# Shaping a minibinder against a head-tail adaptor

The target is a head-tail adaptor, or possibly one domain of it: MKKMNQTYNDGILEFREKRVKYDKYHTVIGTFSYMVFKSWYRKLGITSEEQYRSMQVDTMVVMRVAIPRMKYLEPSMKVEIDGKEYGISRIYENYSKNEIELSLYEVHI

The starting design is a 69-residue minibinder: SAAEQHAVMGFFFDLYEKSDKGFTKREIRKARRAFKRLLKKNGVKEGSPKYAQTMSMFNDFMEARAANQ

The predicted pose of the binder on its target:
């Protein structure tokens, strides 16, 4: 594996997580979405294998992206791109390129 | 460049590890100065669109850490 000239020029995405907020009586006030990180991303193609896998698990992957490698990424997080929210179907660490690949599915309004 | 983007993300990651208890105003100012030096070291010129975009990402990150306190 050799020198990598991978850039992330397709835009910026946000990782978000939901947290439940409680009052002093431990009653749920609400569920709030918090931004965790922003990252540049590079769009990837969806392979035939990824398409077939999506159909098998009833989770339609609509986009794949690459980001610089990071540690504290949780599968339960959501990804927002251009105001649209996506769930994470798959996280793949590509050590040779020092990046993470995410398979994203749409989340209902 | 790829090297620049990885350097920026590495900087944010290091800050994230330290963010459990939040940051004082002094720590924020120091982090901002260090981030500006990182951008200069990587050839990102002040006043450029890339500088503005990257500084916005830093500011959003710091605001998010404060809001999670």
């Amino acid at each position: 594996m050799k020198k990598m000239n991978q850039t992330y020029n397709d835009g910026i995405l946000e990782f978000r997580e939901k947290r439940v907020k409680y009052d002093k009586y431990h009653t749920v006030i609400g569920t709030f979405s918090y931004m965790v990180f922003k990252s540049w991303y590079r769009k990837l193609g969806i392979t035939s294998e990824e398409q077939y896998r999506s159909m098998q698990v009833d989770t339609m992957v609509v986009m794949r992206v690459a980001i610089p490698r990071m540690k504290y990424l949780e599968p339960s997080m959501k990804v927002e791109i251009d105001g649209k929210e996506y769930g994470i179907s798959r996280i793949y660490e590509n050590y040779s390129k020092n990046e993470i690949e995410l398979s994203l599915y749409e989340v209902h309004i | 460049s790829a090297a620049e983007q990885h350097a920026v993300m590495g900087f944010f990651f290091d800050l994230y590890e330290k963010s459990d208890k939040g940051f004082t105003k002094r720590e924020i100012r120091k982090a901002r100065r260090a981030f500006k030096r990182l951008l200069k070291k990587n050839g990102v010129k002040e006043g450029s669109p890339k500088y503005a975009q990257t500084m916005s990402m830093f500011n959003d990150f710091m605001e998010a850490r404060a809001a999670n306190q």

The site centres on the target's strand residues Tyr34 to Trp40, together with Ile12, Pro68, Asn98 and the loops carrying Tyr8 and Arg69 to Tyr72. The binder's first helix reaches from target Tyr8 and Trp40 across to Tyr72, while its third helix covers Ile12, Met35, Phe37, Lys38 and Trp40. All structures and binding effects here are computed predictions, and experiments might show something different.

Each step makes one substitution in the running best, initially the starting design, and only improvements are carried forward.

## 1. Binder Met9

Glutamine in place of Met9 is predicted to be affinity-neutral. Methionine rests against target Ser39 and Pro68. Glutamine hydrogen-bonds to Ser39 and the Pro68 backbone and touches Met70, while binder Tyr16 loses target Phe37. The new bonds may only repay the cost of taking an amide out of water. Methionine stays.

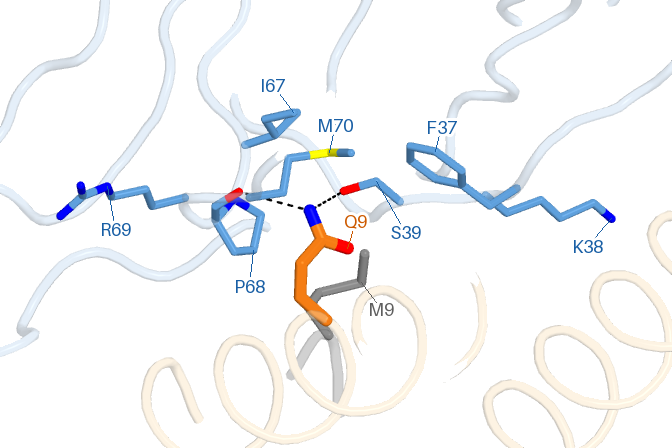
Glutamine (orange) in place of binder Met9 (gray), with target residues in blue, including Ser39, Pro68 and Met70. Dashes in these pictures mark polar contacts in a single prediction; the description keeps to bonds found in a majority of the models.

## 2. Binder Tyr16

Asparagine in place of Tyr16 brings no predicted change from the running best. Tyrosine lies against target Val36, Phe37 and Tyr72, whereas the shorter asparagine only grazes Tyr72. Tyrosine is retained, but its contacts seem to contribute less than their extent suggests.

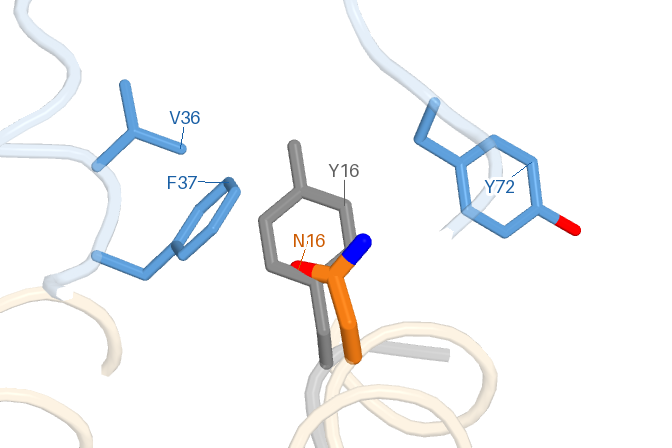
Asparagine in place of binder Tyr16, with target Val36, Phe37 and Tyr72.

## 3. Binder Val8

Per the model, leucine in place of Val8 probably impairs recognition of the target. Both side chains touch target Trp40, and binder Glu17 even gains a salt bridge to target Lys71. The contacts do not explain the setback, and valine stays.

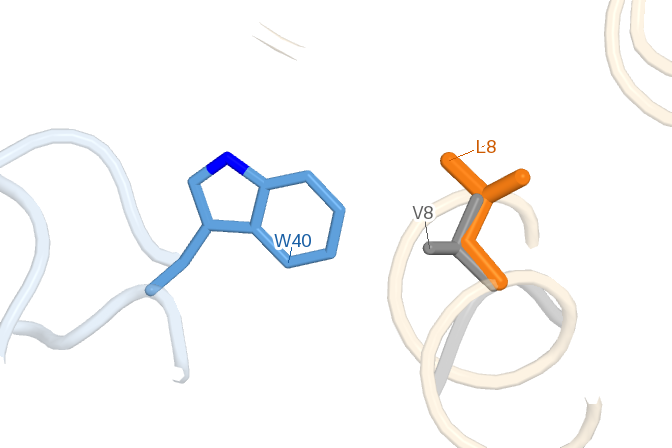
Leucine in place of binder Val8, with target Trp40.

## 4. Binder Asp60

Threonine in place of Asp60 is expected to make a looser binder than the running best. Aspartate forms a salt bridge with target Lys38; uncharged threonine merely brushes Lys38 and Met35. Losing the charge pair is the likely cause, although binder Phe12 and Tyr16 also lose target Phe37. Aspartate is kept.

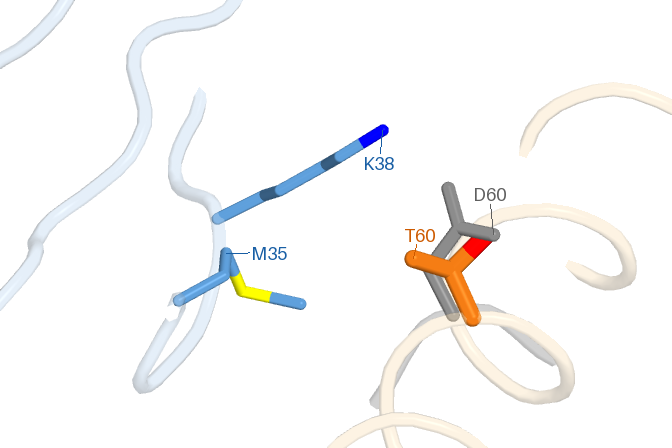
Threonine in place of binder Asp60, with target Met35 and Lys38.

## 5. Binder Phe13

If the binder takes leucine in place of Phe13, the complex is predicted to form about as readily. Phenylalanine meets target Lys71 and Tyr72, while leucine meets Phe37, Met70 and Tyr72. One set of nonpolar contacts apparently serves as well as the other, and the running best is unchanged.

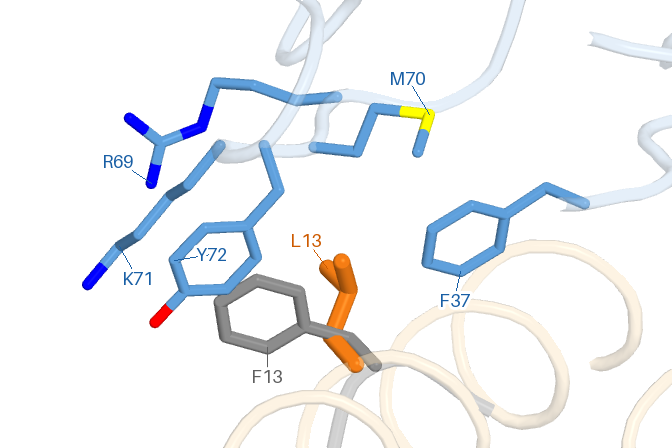
Leucine in place of binder Phe13, with target Phe37, Met70, Lys71 and Tyr72.

## 6. Binder Phe13

With glutamate in place of Phe13, modelled binding appears enhanced. Glutamate preserves the contacts with target Lys71 and Tyr72, adds Met70 and hydrogen-bonds to the Lys71 backbone. Leucine also reaches Met70 without benefit, so the gain plausibly comes from placing a carboxylate beside a target loop bearing positively charged Arg69 and Lys71. Glu13 joins the running best.

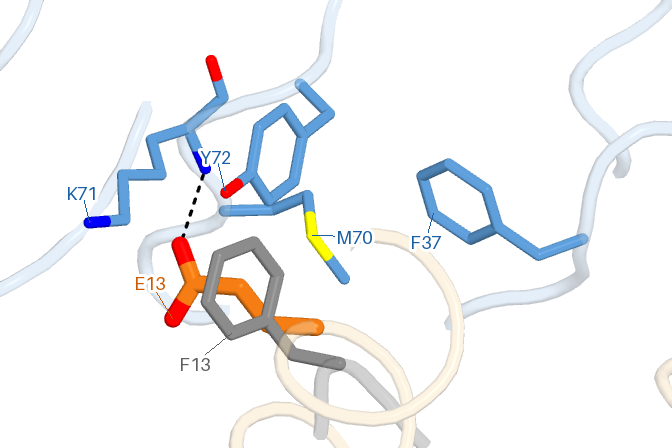
Glutamate in place of binder Phe13, with target Met70, Lys71 and Tyr72.

## 7. Binder Gln53

Glutamate in place of Gln53 is computed to be affinity-neutral. Both residues lean on target Ile12 and hydrogen-bond to Trp40. They have similar shapes, and either can offer an oxygen to the indole NH, which may explain the tie. Glutamine remains.

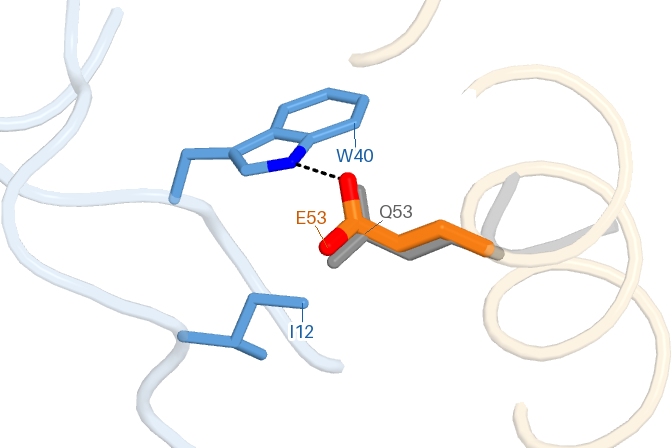
Glutamate in place of binder Gln53, with target Ile12 and Trp40.

## 8. Binder Met57

Arginine in place of Met57 is a large predicted regression from the running best. Methionine nestles against target Lys38, Ser39 and Trp40. With arginine, the model cannot place the binder reliably, so no new contacts can be trusted. A bulky positive group probably fits poorly in this packed spot beside Lys38. Methionine stays.

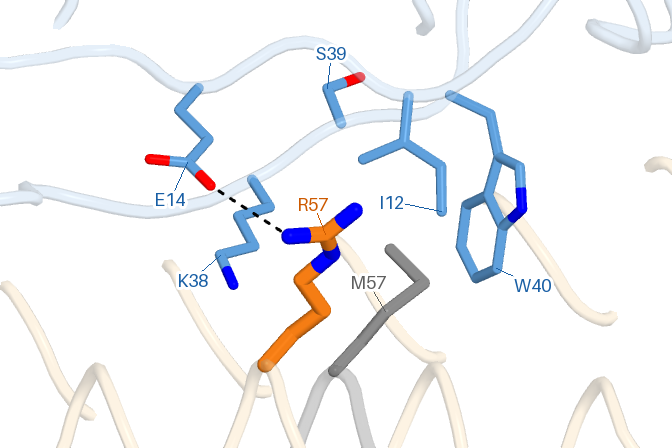
Arginine in place of binder Met57, with target Lys38, Ser39 and Trp40.

## 9. Binder Glu17

According to the model, lysine in place of Glu17 probably leaves recognition intact. The hydrogen bond to target Tyr72 disappears, but lysine still lies against that residue. Neither the bond nor the negative charge seems essential here. The running best keeps glutamate.

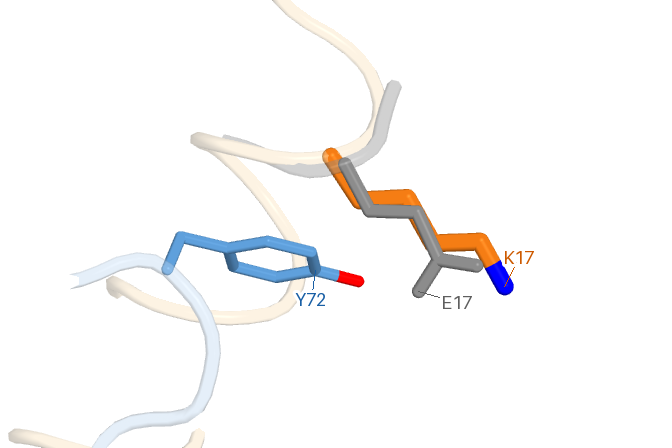
Lysine in place of binder Glu17, with target Tyr72.

## 10. Binder Ala64

Isoleucine in place of Ala64 gives a binder predicted to be looser than the running best. Both residues touch target Met35, so the contacts offer no explanation. Isoleucine branches close to the backbone and may suit the helix less well than alanine, which is retained.

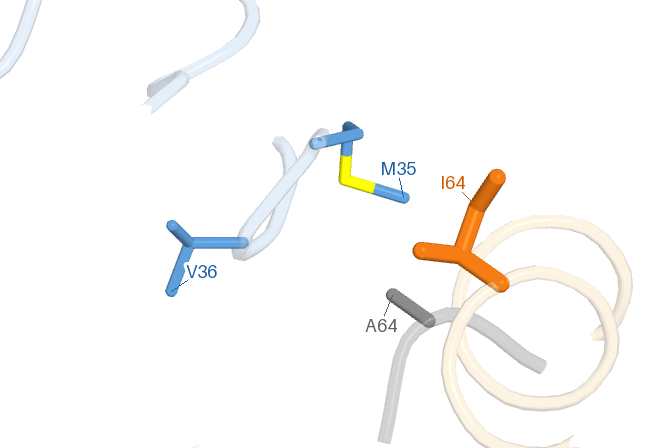
Isoleucine in place of binder Ala64, with target Met35 and Val36.

## 11. Binder Glu4

If the binder carries tyrosine in place of Glu4, the complex is expected to form more readily. Glutamate has no lasting contact with the target, whereas tyrosine settles against Trp40. Covering more of that indole is a plausible source of the gain.

Shifts elsewhere may also contribute: binder Ala2 meets target Tyr8, and binder Arg65 trades its proximity to the like-charged target Arg19 for a hydrogen bond to the target's Val36 backbone. Tyr4 is carried forward with Glu13.

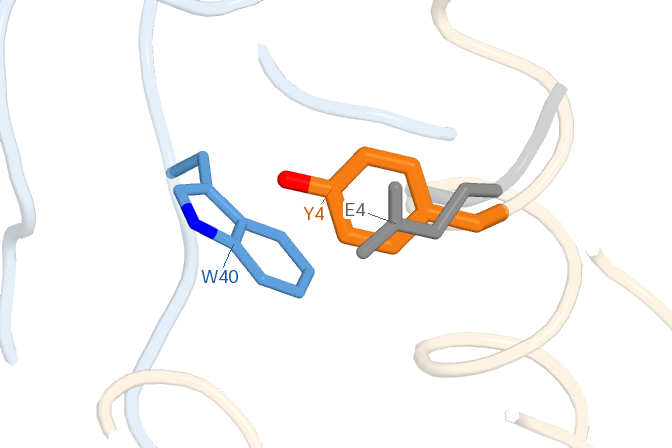
Tyrosine in place of binder Glu4, with target Trp40.

## 12. Binder Gln5

With leucine in place of Gln5, computed binding appears greatly diminished. Both residues touch target Tyr8 and Trp40, but only glutamine's side chain can hydrogen-bond to the Tyr8 backbone. Binder Ala2 and His6 also lose their hold on Tyr8, suggesting that the amide anchors this end of the helix. Glutamine stays.

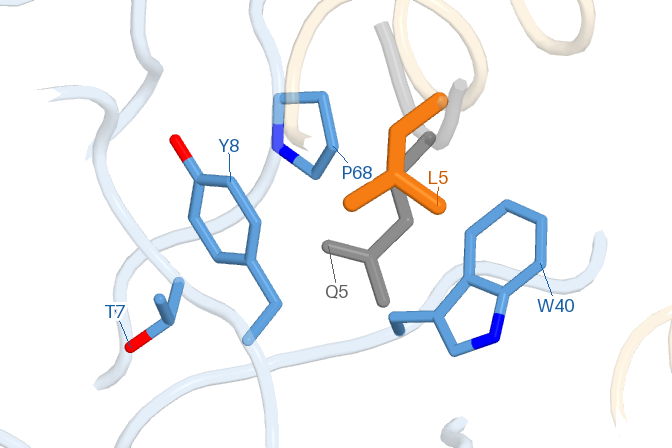
Leucine in place of binder Gln5, with target Thr7, Tyr8 and Trp40.

## 13. Binder Tyr4

Tryptophan in place of Tyr4 is affinity-neutral in the model. Either ring rests on target Trp40, and the larger one brings no evident advantage. Binder His6 loses its hydrogen bond to target Tyr8 and its packing against Asn98, with no net penalty. Tyrosine is kept.

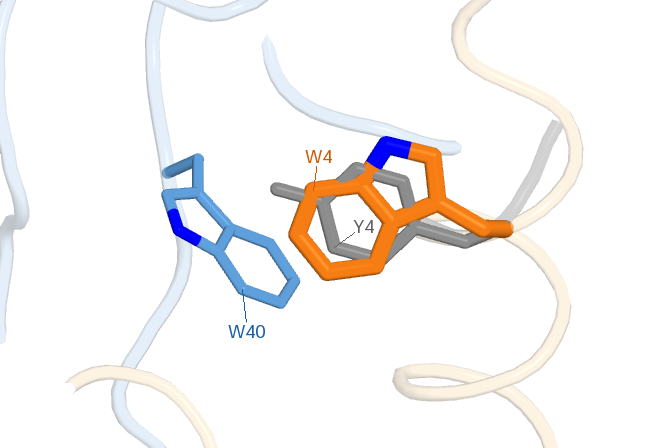
Tryptophan in place of binder Tyr4, with target Trp40.

## 14. Binder Ala64

Arginine in place of Ala64 amounts to no predicted change from the running best. Alanine by now touches target Tyr34 and hydrogen-bonds to it through the binder backbone. Arginine instead lies along target Met35 and bonds to its backbone, but approaches the positive target Arg19. Binder Glu13 also loses its bond to target Lys71. Gains and losses may cancel, and alanine remains.

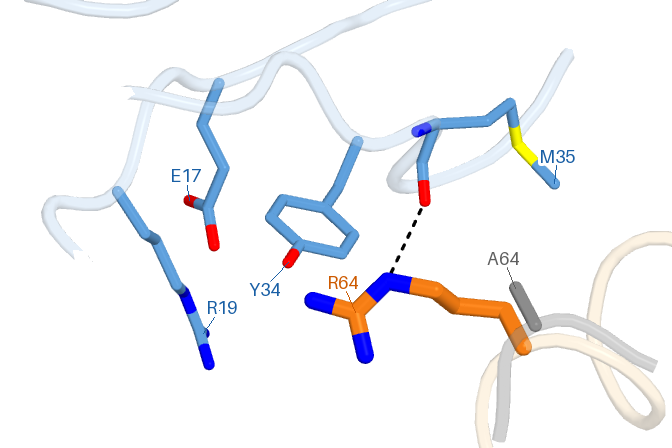
Arginine in place of binder Ala64, with target Arg19, Tyr34 and Met35.

## 15. Binder Met9

Per the model, isoleucine in place of Met9 probably preserves recognition. In the running best, methionine touches target Phe37, Ser39 and Pro68; isoleucine keeps the last two. Together with the glutamine result, this suggests that several medium-sized side chains can fill the space. The substitution is not adopted.

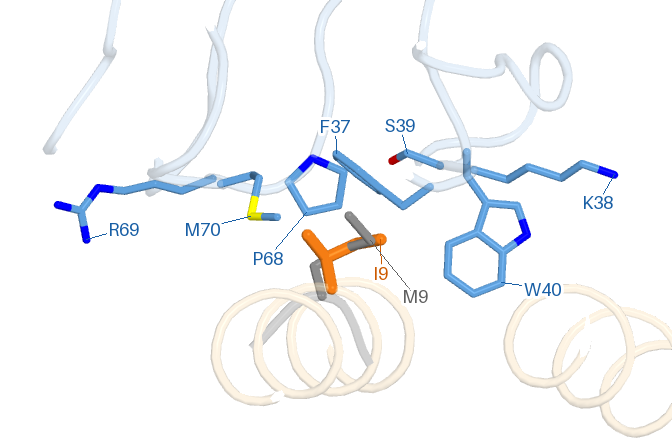
Isoleucine in place of binder Met9, with target Phe37, Ser39 and Pro68.

## 16. Binder Gln5

Valine in place of Gln5 is expected to make the binder looser than the running best. Valine keeps contact with target Tyr8 and Trp40 and adds Pro68, but the bond to the Tyr8 backbone is gone, and binder His6 again loses Tyr8. Extra nonpolar contact apparently cannot replace the amide, so glutamine is retained.

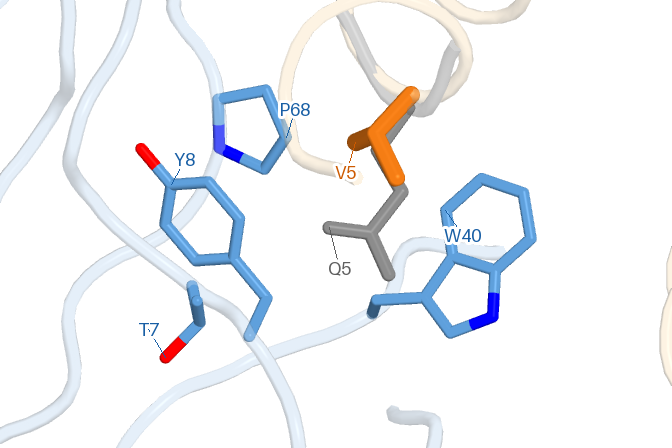
Valine in place of binder Gln5, with target Tyr8, Trp40 and Pro68.

## 17. Binder Gln5

If the binder has glycine in place of Gln5, the complex is predicted to form far less readily. Glutamine's bond and packing with target Tyr8 vanish, leaving only faint contact with Trp40 and Pro68. Glycine may also destabilize the helix, but the missing bond to the Tyr8 backbone is a likely cause shared with leucine and valine. Glutamine stays.

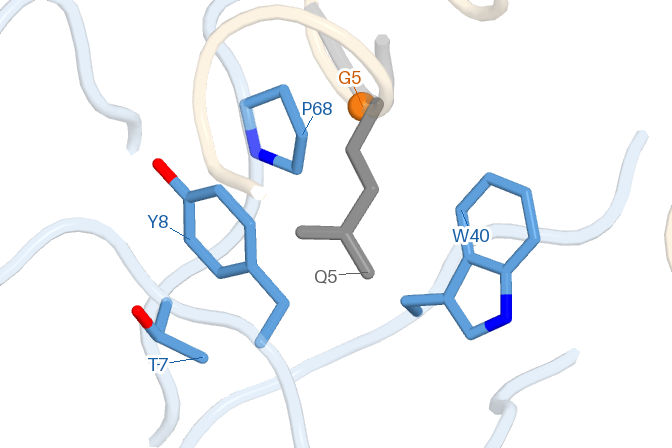
Glycine in place of binder Gln5, with target Tyr8, Trp40 and Pro68.

## The overall best and what the target wants

The overall best has tyrosine in place of Glu4 and glutamate in place of Phe13: SAAYQHAVMGFFEDLYEKSDKGFTKREIRKARRAFKRLLKKNGVKEGSPKYAQTMSMFNDFMEARAANQ

It is predicted to bind far better than the starting design, and its interface is modelled with confidence.

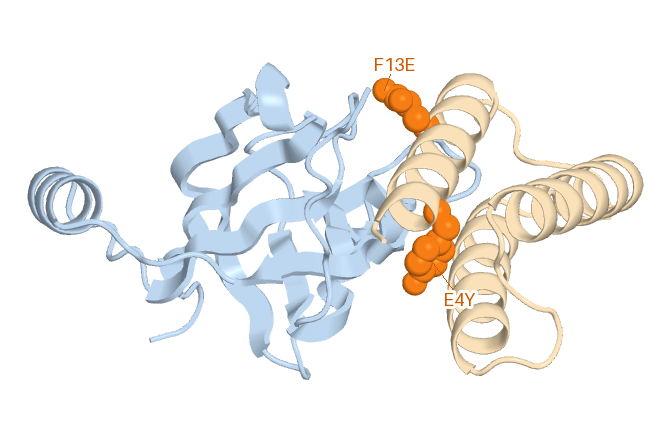
The whole final complex, with the target pale blue, the binder pale orange and the side chains of binder Tyr4 and Glu13 as orange spheres.

The predictions favor a binder that surrounds target Trp40 and secures the neighbouring Tyr8 loop. On the binder, that means an aromatic ring at position 4, where tyrosine and tryptophan do equally well, compact valine at 8 and flexible, uncharged methionine at 57. Position 5 favors glutamine, which both packs and hydrogen-bonds to the target backbone.

They also favor acidic side chains beside the target's basic residues. Binder Asp60 pairs with target Lys38, and in the final complex binder Glu13 forms a salt bridge with target Arg69 as well as its bond to the Lys71 backbone. Binder positions 9, 16, 17 and 53 tolerate the alternatives tried, a reminder that a visible contact need not be a decisive one.

The predicted liabilities in the binder are losing the amide at position 5, removing the charge at 60, and introducing arginine at 57, leucine at 8 or isoleucine at 64. Since arginine is tolerated at 64, shape probably matters more there than size alone.